Designing a minibinder against a STAS domain protein

The site on this STAS domain-containing protein from a Phycisphaerae bacterium poses a mixed chemical problem. Its largely helical surface sets leucine, isoleucine and valine side chains among acidic and basic ones, so a binder has to cover nonpolar patches while accommodating charges of both signs.

Target sequence: MSMTAQATKACQLQQGLLKIRPSGPRLSDREASILASKVGSIMRERGKSVKRLELDLSEVYTMSITALGMCLEFERMAKERKVPLVLHDVSEPICEVLRLLRLDRLLGGTPKPRPWSIRRRRAA

Starting binder, 76 residues: EDLEYRFFLRFYRRMTKIFGKDHPKIKKELEKVLKNPDLSREEISKAFMKILEKYEKENKIAKEILKLMEKNYMPQ

In silico complex, binder last:
Amino acid sequence: MSMTAQATKACQLQQGLLKIRPSGPRLSDREASILASKVGSIMRERGKSVKRLELDLSEVYTMSITALGMCLEFERMAKERKVPLVLHDVSEPICEVLRLLRLDRLLGGTPKPRPWSIRRRRAA
Amino acid sequence: EDLEYRFFLRFYRRMTKIFGKDHPKIKKELEKVLKNPDLSREEISKAFMKILEKYEKENKIAKEILKLMEKNYMPQ
């Protein structure tokens, strides 16, 4: 499967939710650029129907500097259109990076279904 | 490619903003790196790391960023 076809499958817009799930284990410079282009295209063509962005990092364990820049671009896009952006299933090492970038507010920190503090206390 | 460079720079610009209020010396040095049009992506990363190494013993943020860049996010 080509990188472009893989990126197309990674971006799904359904009922106002734009869900973005990159392949892992490393989110590379090239995949980040292709995903950002695809998301940008969707926002230009169908942006009014996009009500929420979700970045699912469940398969990602490392990110290039460019990929971190992609996250900042998604933050900018979401802010510009006044829609929420949430990052899901982020590994602890990546969470530390996101805190340094001031992106920790996006870490599924809105109401979680579990008493997450118990699990994080164990992991910390 | 052009997007890759833009995102690379966006990351580093965010890093310099983290230092802005409380650490104007560090911010100024980092900004000089980003204003130099002759530097490659690798040269920008190395210059950033050298500045952070200079301040790592006195600045915990610089130390944490340096560790991150050295271990997990070294340029391709």

All structures and binding effects described here are computed, not measured, and would need to be confirmed by experiment. Each trial makes one substitution in the baseline, the best design up to that point.

Trial 1. L3I branches the side chain closer to the backbone at the start of binder helix 1, where leucine rests against target S37. The variant ranks level with the baseline and is set aside. Isoleucine meets target S33 instead, apparently an even exchange of one serine neighbor for another.

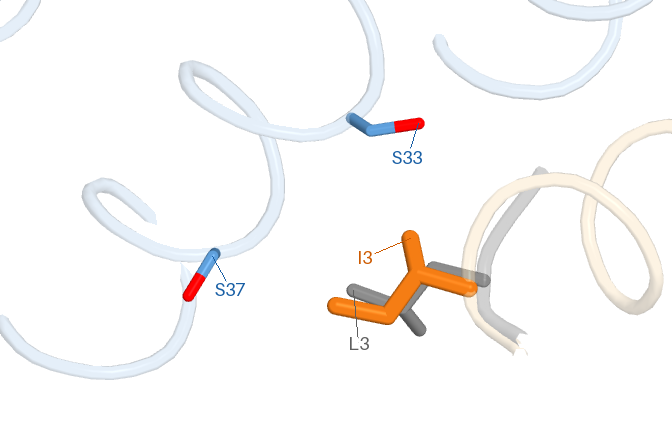
L3I beside target S33 and S37, with the old side chain in gray, the new one in orange and target residues in blue. The close-ups each come from a single predicted structure, whose polar contacts are dashed; the text counts only contacts that most of the models share.

Trial 2. R14Y replaces a helix 1 arginine that lies against target L72 and L101, forms a salt bridge with E75 and hydrogen-bonds to the L101 backbone. The substitution is computed to be unfavorable and is dropped. Tyrosine keeps both leucine contacts and the hydrogen bond, and adds target L103 and a bond to the R102 backbone. These gains probably cannot repay the lost charge pair, although binder E4 and R10 also give up some packing.

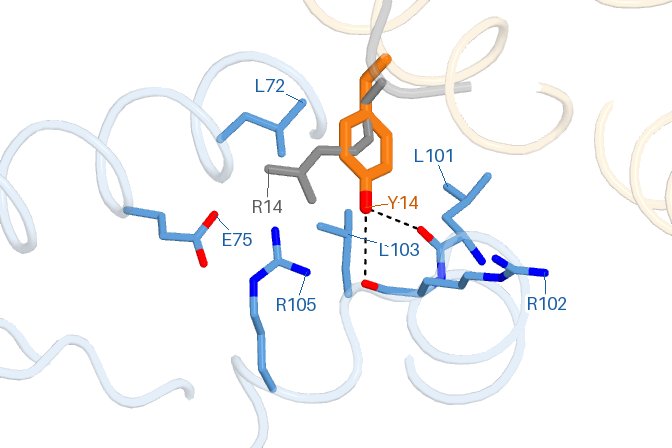
R14Y among target L72, E75, L101, R102 and L103.

Trial 3. E64L puts a nonpolar side chain on binder helix 4, where glutamate only grazes target L100. The score is essentially unmoved, and E64 stays. Leucine finds no lasting partner, so its hydrophobicity seems to go unused, even though binder I18 now reaches L100.

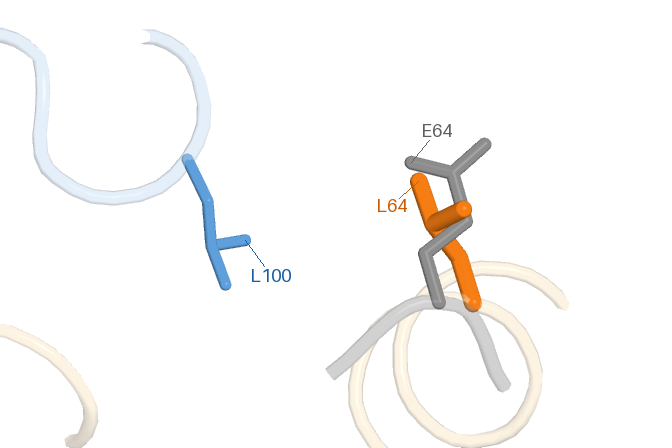
E64L near target L100.

Trial 4. R10H alters a helix 1 arginine that touches target L72 and forms a salt bridge with E73, but also sits near the like charge of R76. It ranks neither higher nor lower, and the baseline stands. Histidine touches L72 and hydrogen-bonds to E73. Losing an attraction and a repulsion together may cancel out. Several contacts elsewhere, including the salt bridge from binder R41 to target D29, lapse without evident net cost.

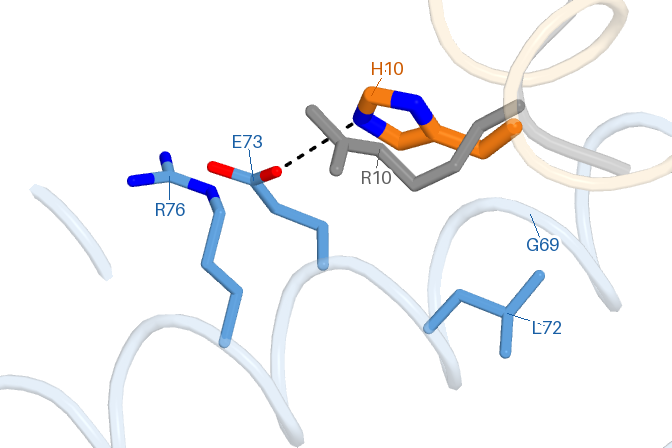
R10H with target L72, E73 and R76.

Trial 5. Y12Q removes a helix 1 aromatic ring that leans on target I65. Predicted binding is about the same, so tyrosine remains. Glutamine makes no persistent contact, while target T66 trades a hydrogen bond with binder E4 for one with R41. The ring may be dispensable because binder F8 and F11 also cover I65.

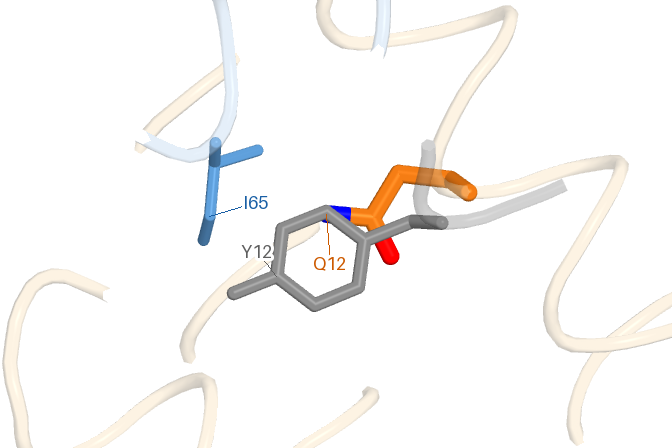
Y12Q next to target I65.

Trial 6. L3S makes the binder residue facing target S37 small and polar. The result is a tie, and L3 is retained. Serine merely brushes target S33, while binder F7 gains S33 and loses M70, and E4 releases T66. Together with the isoleucine result, this suggests that position 3 contributes little.

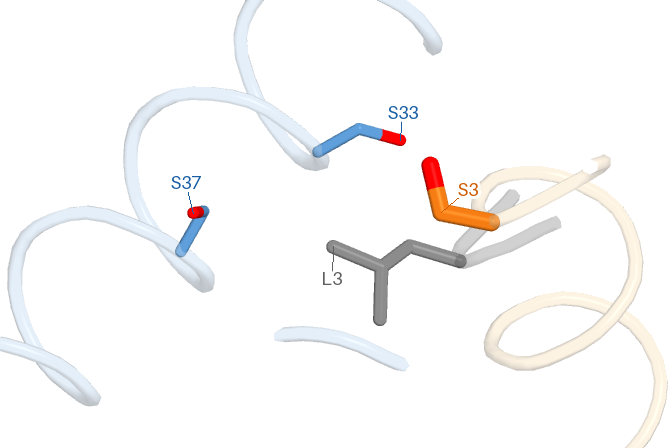
L3S near target S33 and S37.

Trial 7. F7S strips a ring from helix 1 that spans target A36, T66, G69, M70 and E73. No clear change in stability is predicted, and the baseline is kept. Serine touches only G69, while binder E4 shifts from T66 to S33 and R6 reaches E73. The broad footprint of phenylalanine may be worth less than it looks, or the neighbors may compensate.

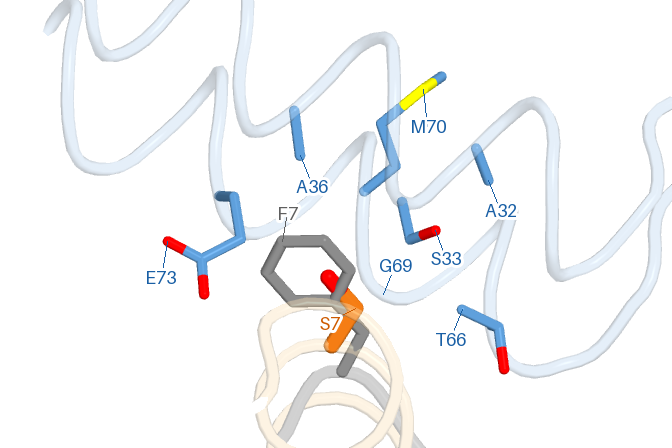
F7S facing target A36, T66, G69, M70 and E73.

Trial 8. L68F enlarges a binder helix 4 residue that sits against target V97 and L100. The variant scores on a par with the baseline and is not adopted. Phenylalanine holds V97 but loses L100, so the added bulk appears to buy no better fit.

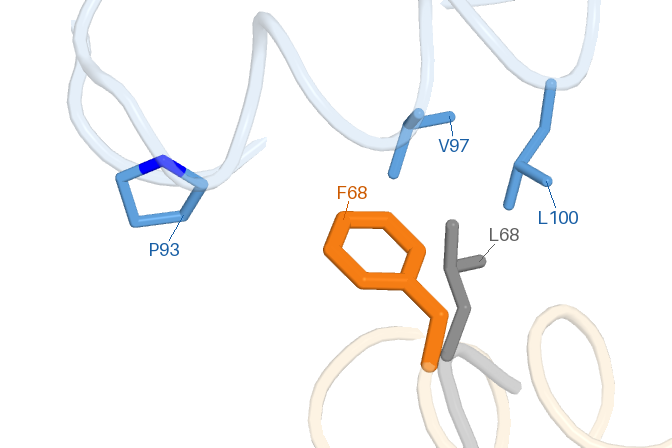
L68F beside target V97 and L100.

Trial 9. R14D reverses the charge of the arginine that pairs with target E75 and contacts L72 and L101. This design ranks lower, and arginine stays. Aspartate touches target L72 and L103 and finds its own salt bridge with R105, but loses E75 and the L101 backbone bond. As with tyrosine, new partners do not seem to replace the pairing with E75.

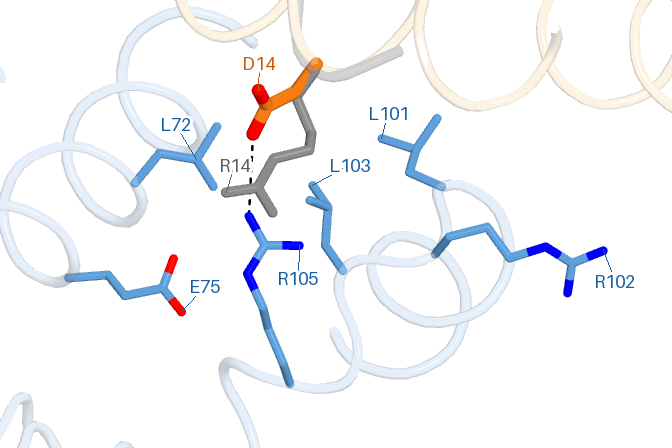
R14D with target L72, E75, L101, L103 and R105.

Trial 10. E4A trims a helix 1 glutamate that touches target T66, with a backbone hydrogen bond between them, and lies against the similarly charged D29. The effect is computed to be neutral, leaving the baseline as it is. Alanine just skims target S33 and T66. Relief from repulsion may offset the lost contacts, or neither may matter much.

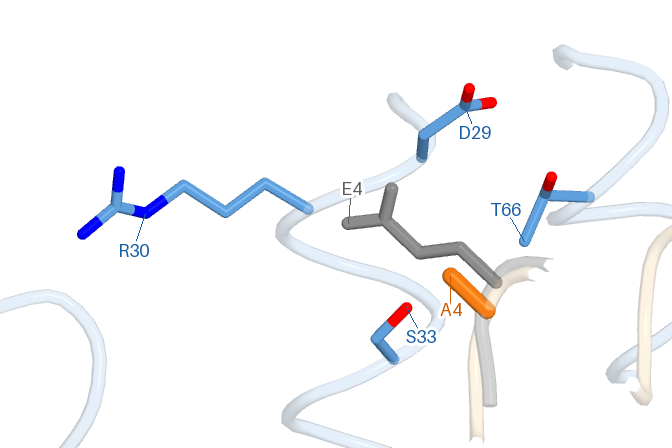
E4A near target D29, S33 and T66.

Trial 11. R10G deletes the binder side chain that lies on target L72, pairs with E73 and approaches R76. The two designs rank about equally, so R10 remains. Glycine keeps only a faint contact with L72. As the histidine variant hinted, a positive charge set between an acid and a base probably earns little overall.

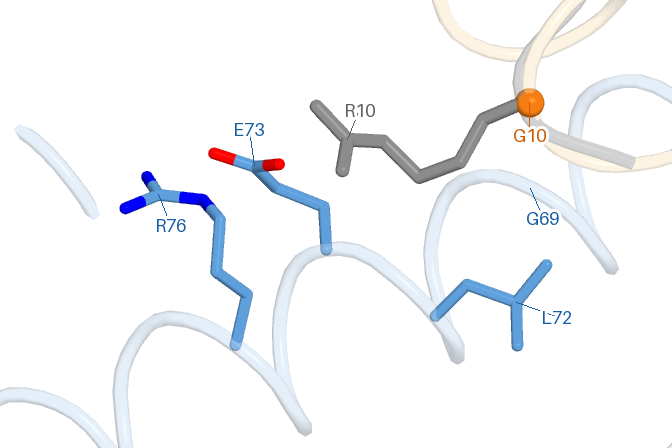
R10G opposite target L72, E73 and R76.

Trial 12. I18L swaps isomers farther along helix 1, where isoleucine touches target L101. The substitution is predicted to stabilize the complex greatly, and it enters the baseline. Leucine lies against target L100 and R102 instead. Elsewhere, binder K71 gains a salt bridge with target E96, and binder Y73 a hydrogen bond to the target M63 backbone. Branching one carbon farther out may seat this end of the helix better, allowing the other contacts to form.

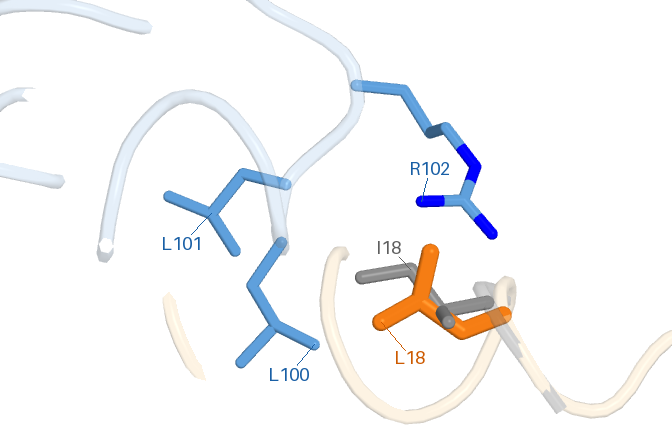
I18L with target L100, L101 and R102.

Trial 13. R14V shortens the arginine that now touches target L72, L101 and L103 while retaining its bonds to E75 and the L101 backbone. The variant is far inferior by the score and is discarded. Valine scarcely reaches the three leucines and makes neither polar bond, and binder L18 and I65 both lose target L100. Giving up reach along with charge likely explains the size of the drop.

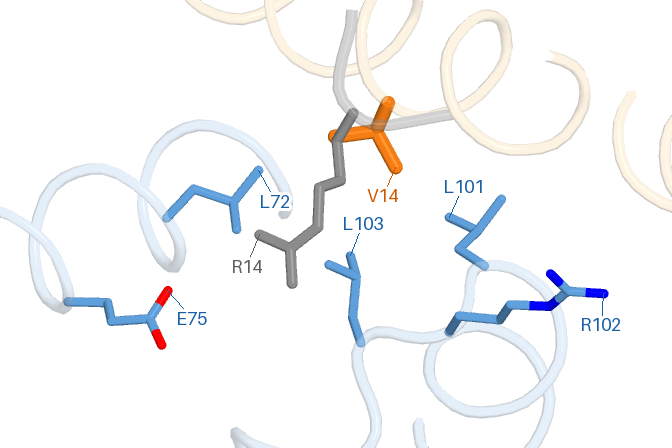
R14V among target L72, E75, L101 and L103.

Trial 14. L18F places an aromatic ring where the binder leucine meets target L100 and R102. It ranks lower, so leucine is kept. Phenylalanine has the same two partners, and the contacts do not explain the difference. Since leucine also outranks isoleucine, shape may count for more here than nonpolar bulk.

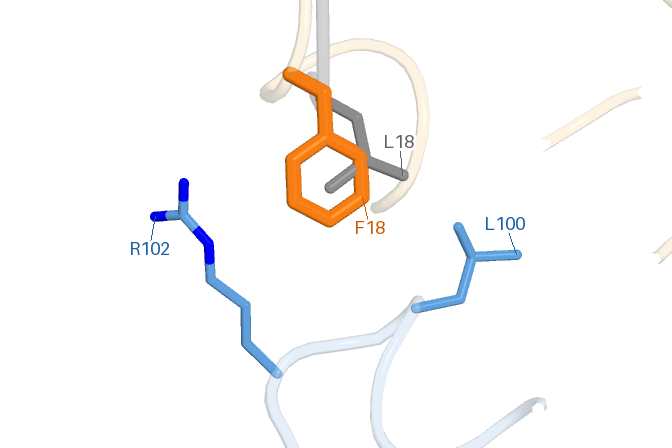
L18F against target L100 and R102.

Trial 15. K71N exchanges the helix 4 lysine that pairs with target E96 for a shorter, neutral amide. The change is predicted to destabilize the complex and is not carried forward. Asparagine has no stable target contact, and binder L68 loses its hold on E96 too. The length and charge of lysine probably secure this edge of the interface.

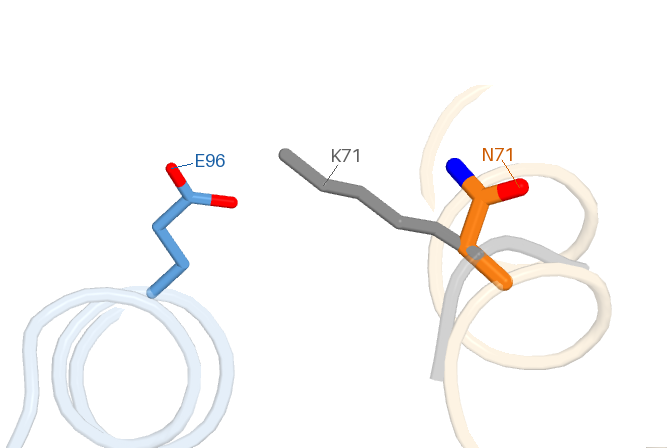
K71N near target E96.

Trial 16. R41E reverses the charge of a helix 3 arginine that forms a salt bridge with target D29. By the score the variant is inferior, and R41 stays. Glutamate brings a negative charge close to D29. Because the bridge lapsed harmlessly in trial 4, the new repulsion may matter more than the lost attraction.

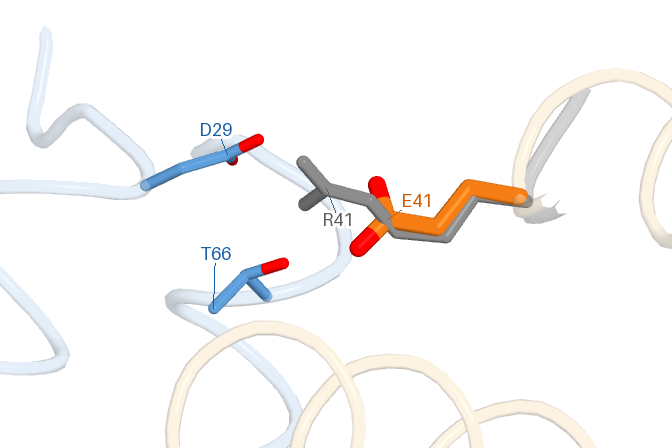
R41E near target D29 and T66.

Trial 17. R14H substitutes an imidazole for the arginine linking target E75, the L101 backbone and the surrounding leucines. It is computed to be strongly unfavorable, and the baseline holds. Histidine keeps target L72, L103 and the backbone bond, but not E75. Binder L18 also slips from L100 to L101, and the K71 bridge to E96 opens. Every replacement for R14 so far forfeits E75, which points to that pairing as the shared cause.

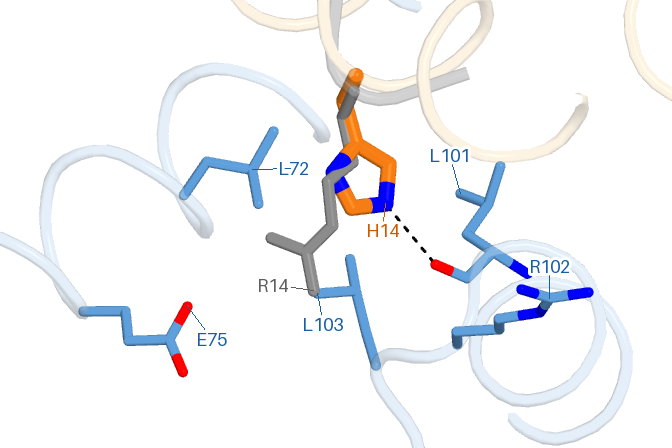
R14H with target L72, E75, L101 and L103.

Trial 18. F11H puts a smaller, polar ring in the middle of helix 1, where phenylalanine contacts target I65, L68 and L101. The design ranks lower and is dropped. The binder adopts a different pose, with histidine against target T66, G69 and E73. The nonpolar cluster likely needs a hydrophobic partner to hold the helix in place.

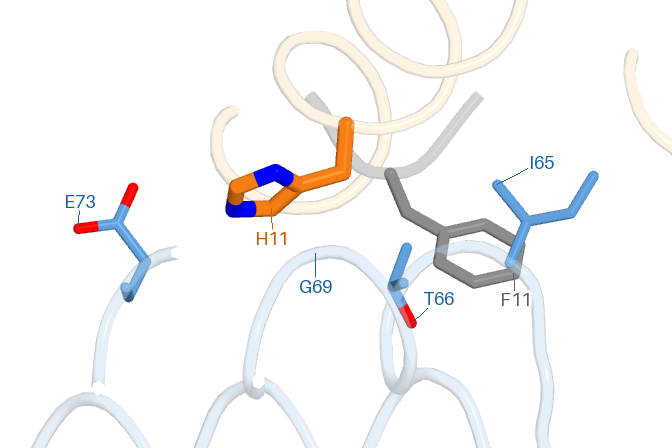
F11H with target I65, T66, G69 and E73, the old binder laid onto the new pose.

Trial 19. F7L makes the binder residue covering target A36, T66, G69, M70 and E73 aliphatic. The variant is superior by the score and becomes the baseline. Leucine keeps all those partners and adds S33. Binder L3 gains target A36 and S37, while E4 moves from T66 to S33. Leucine may let the helix settle more snugly than the ring does, while preserving packing that serine gives up.

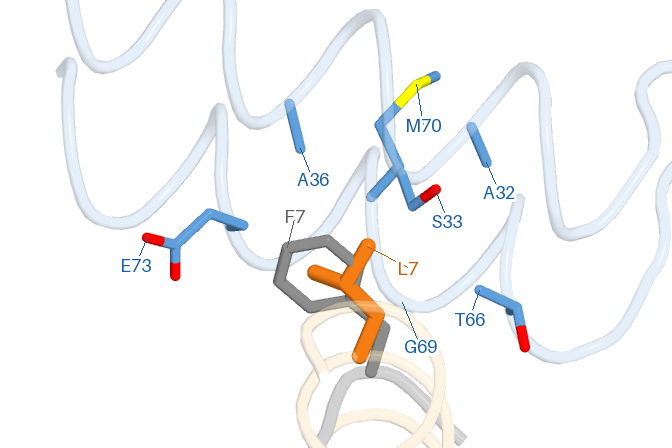
F7L against target S33, A36, T66, G69, M70 and E73.

The best design overall carries I18L and F7L. It ranks far higher than the starting binder, and its interface is predicted with confidence.

Final sequence: EDLEYRLFLRFYRRMTKLFGKDHPKIKKELEKVLKNPDLSREEISKAFMKILEKYEKENKIAKEILKLMEKNYMPQ

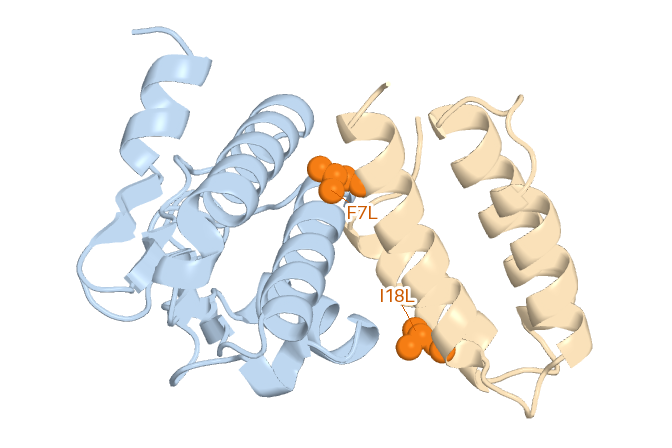
The final complex, with the target in pale blue, the binder in pale orange and the side chains that differ from the start as orange spheres.

For this target, the predictions favor an interface carried by binder positions 7, 11, 14 and 18, along one face of helix 1. They prefer leucine at 7 over the patch around target A36 and G69, phenylalanine at 11 against target I65, L68 and L101, and leucine at 18 against target L100 and R102. Position 14 calls for arginine, whose long chain can cross the target leucines and still pair with E75. Positive charges at binder K71 and R41 suit the flanking target acids E96 and D29.

Binder positions 3, 4, 10, 12, 64 and 68 appear tolerant of the substitutions tried, though only the starting design was used to test them. The predictions argue against replacing R14, placing a polar ring at 11, using isoleucine or phenylalanine at 18, removing the charge at 71, or putting an acid at 41.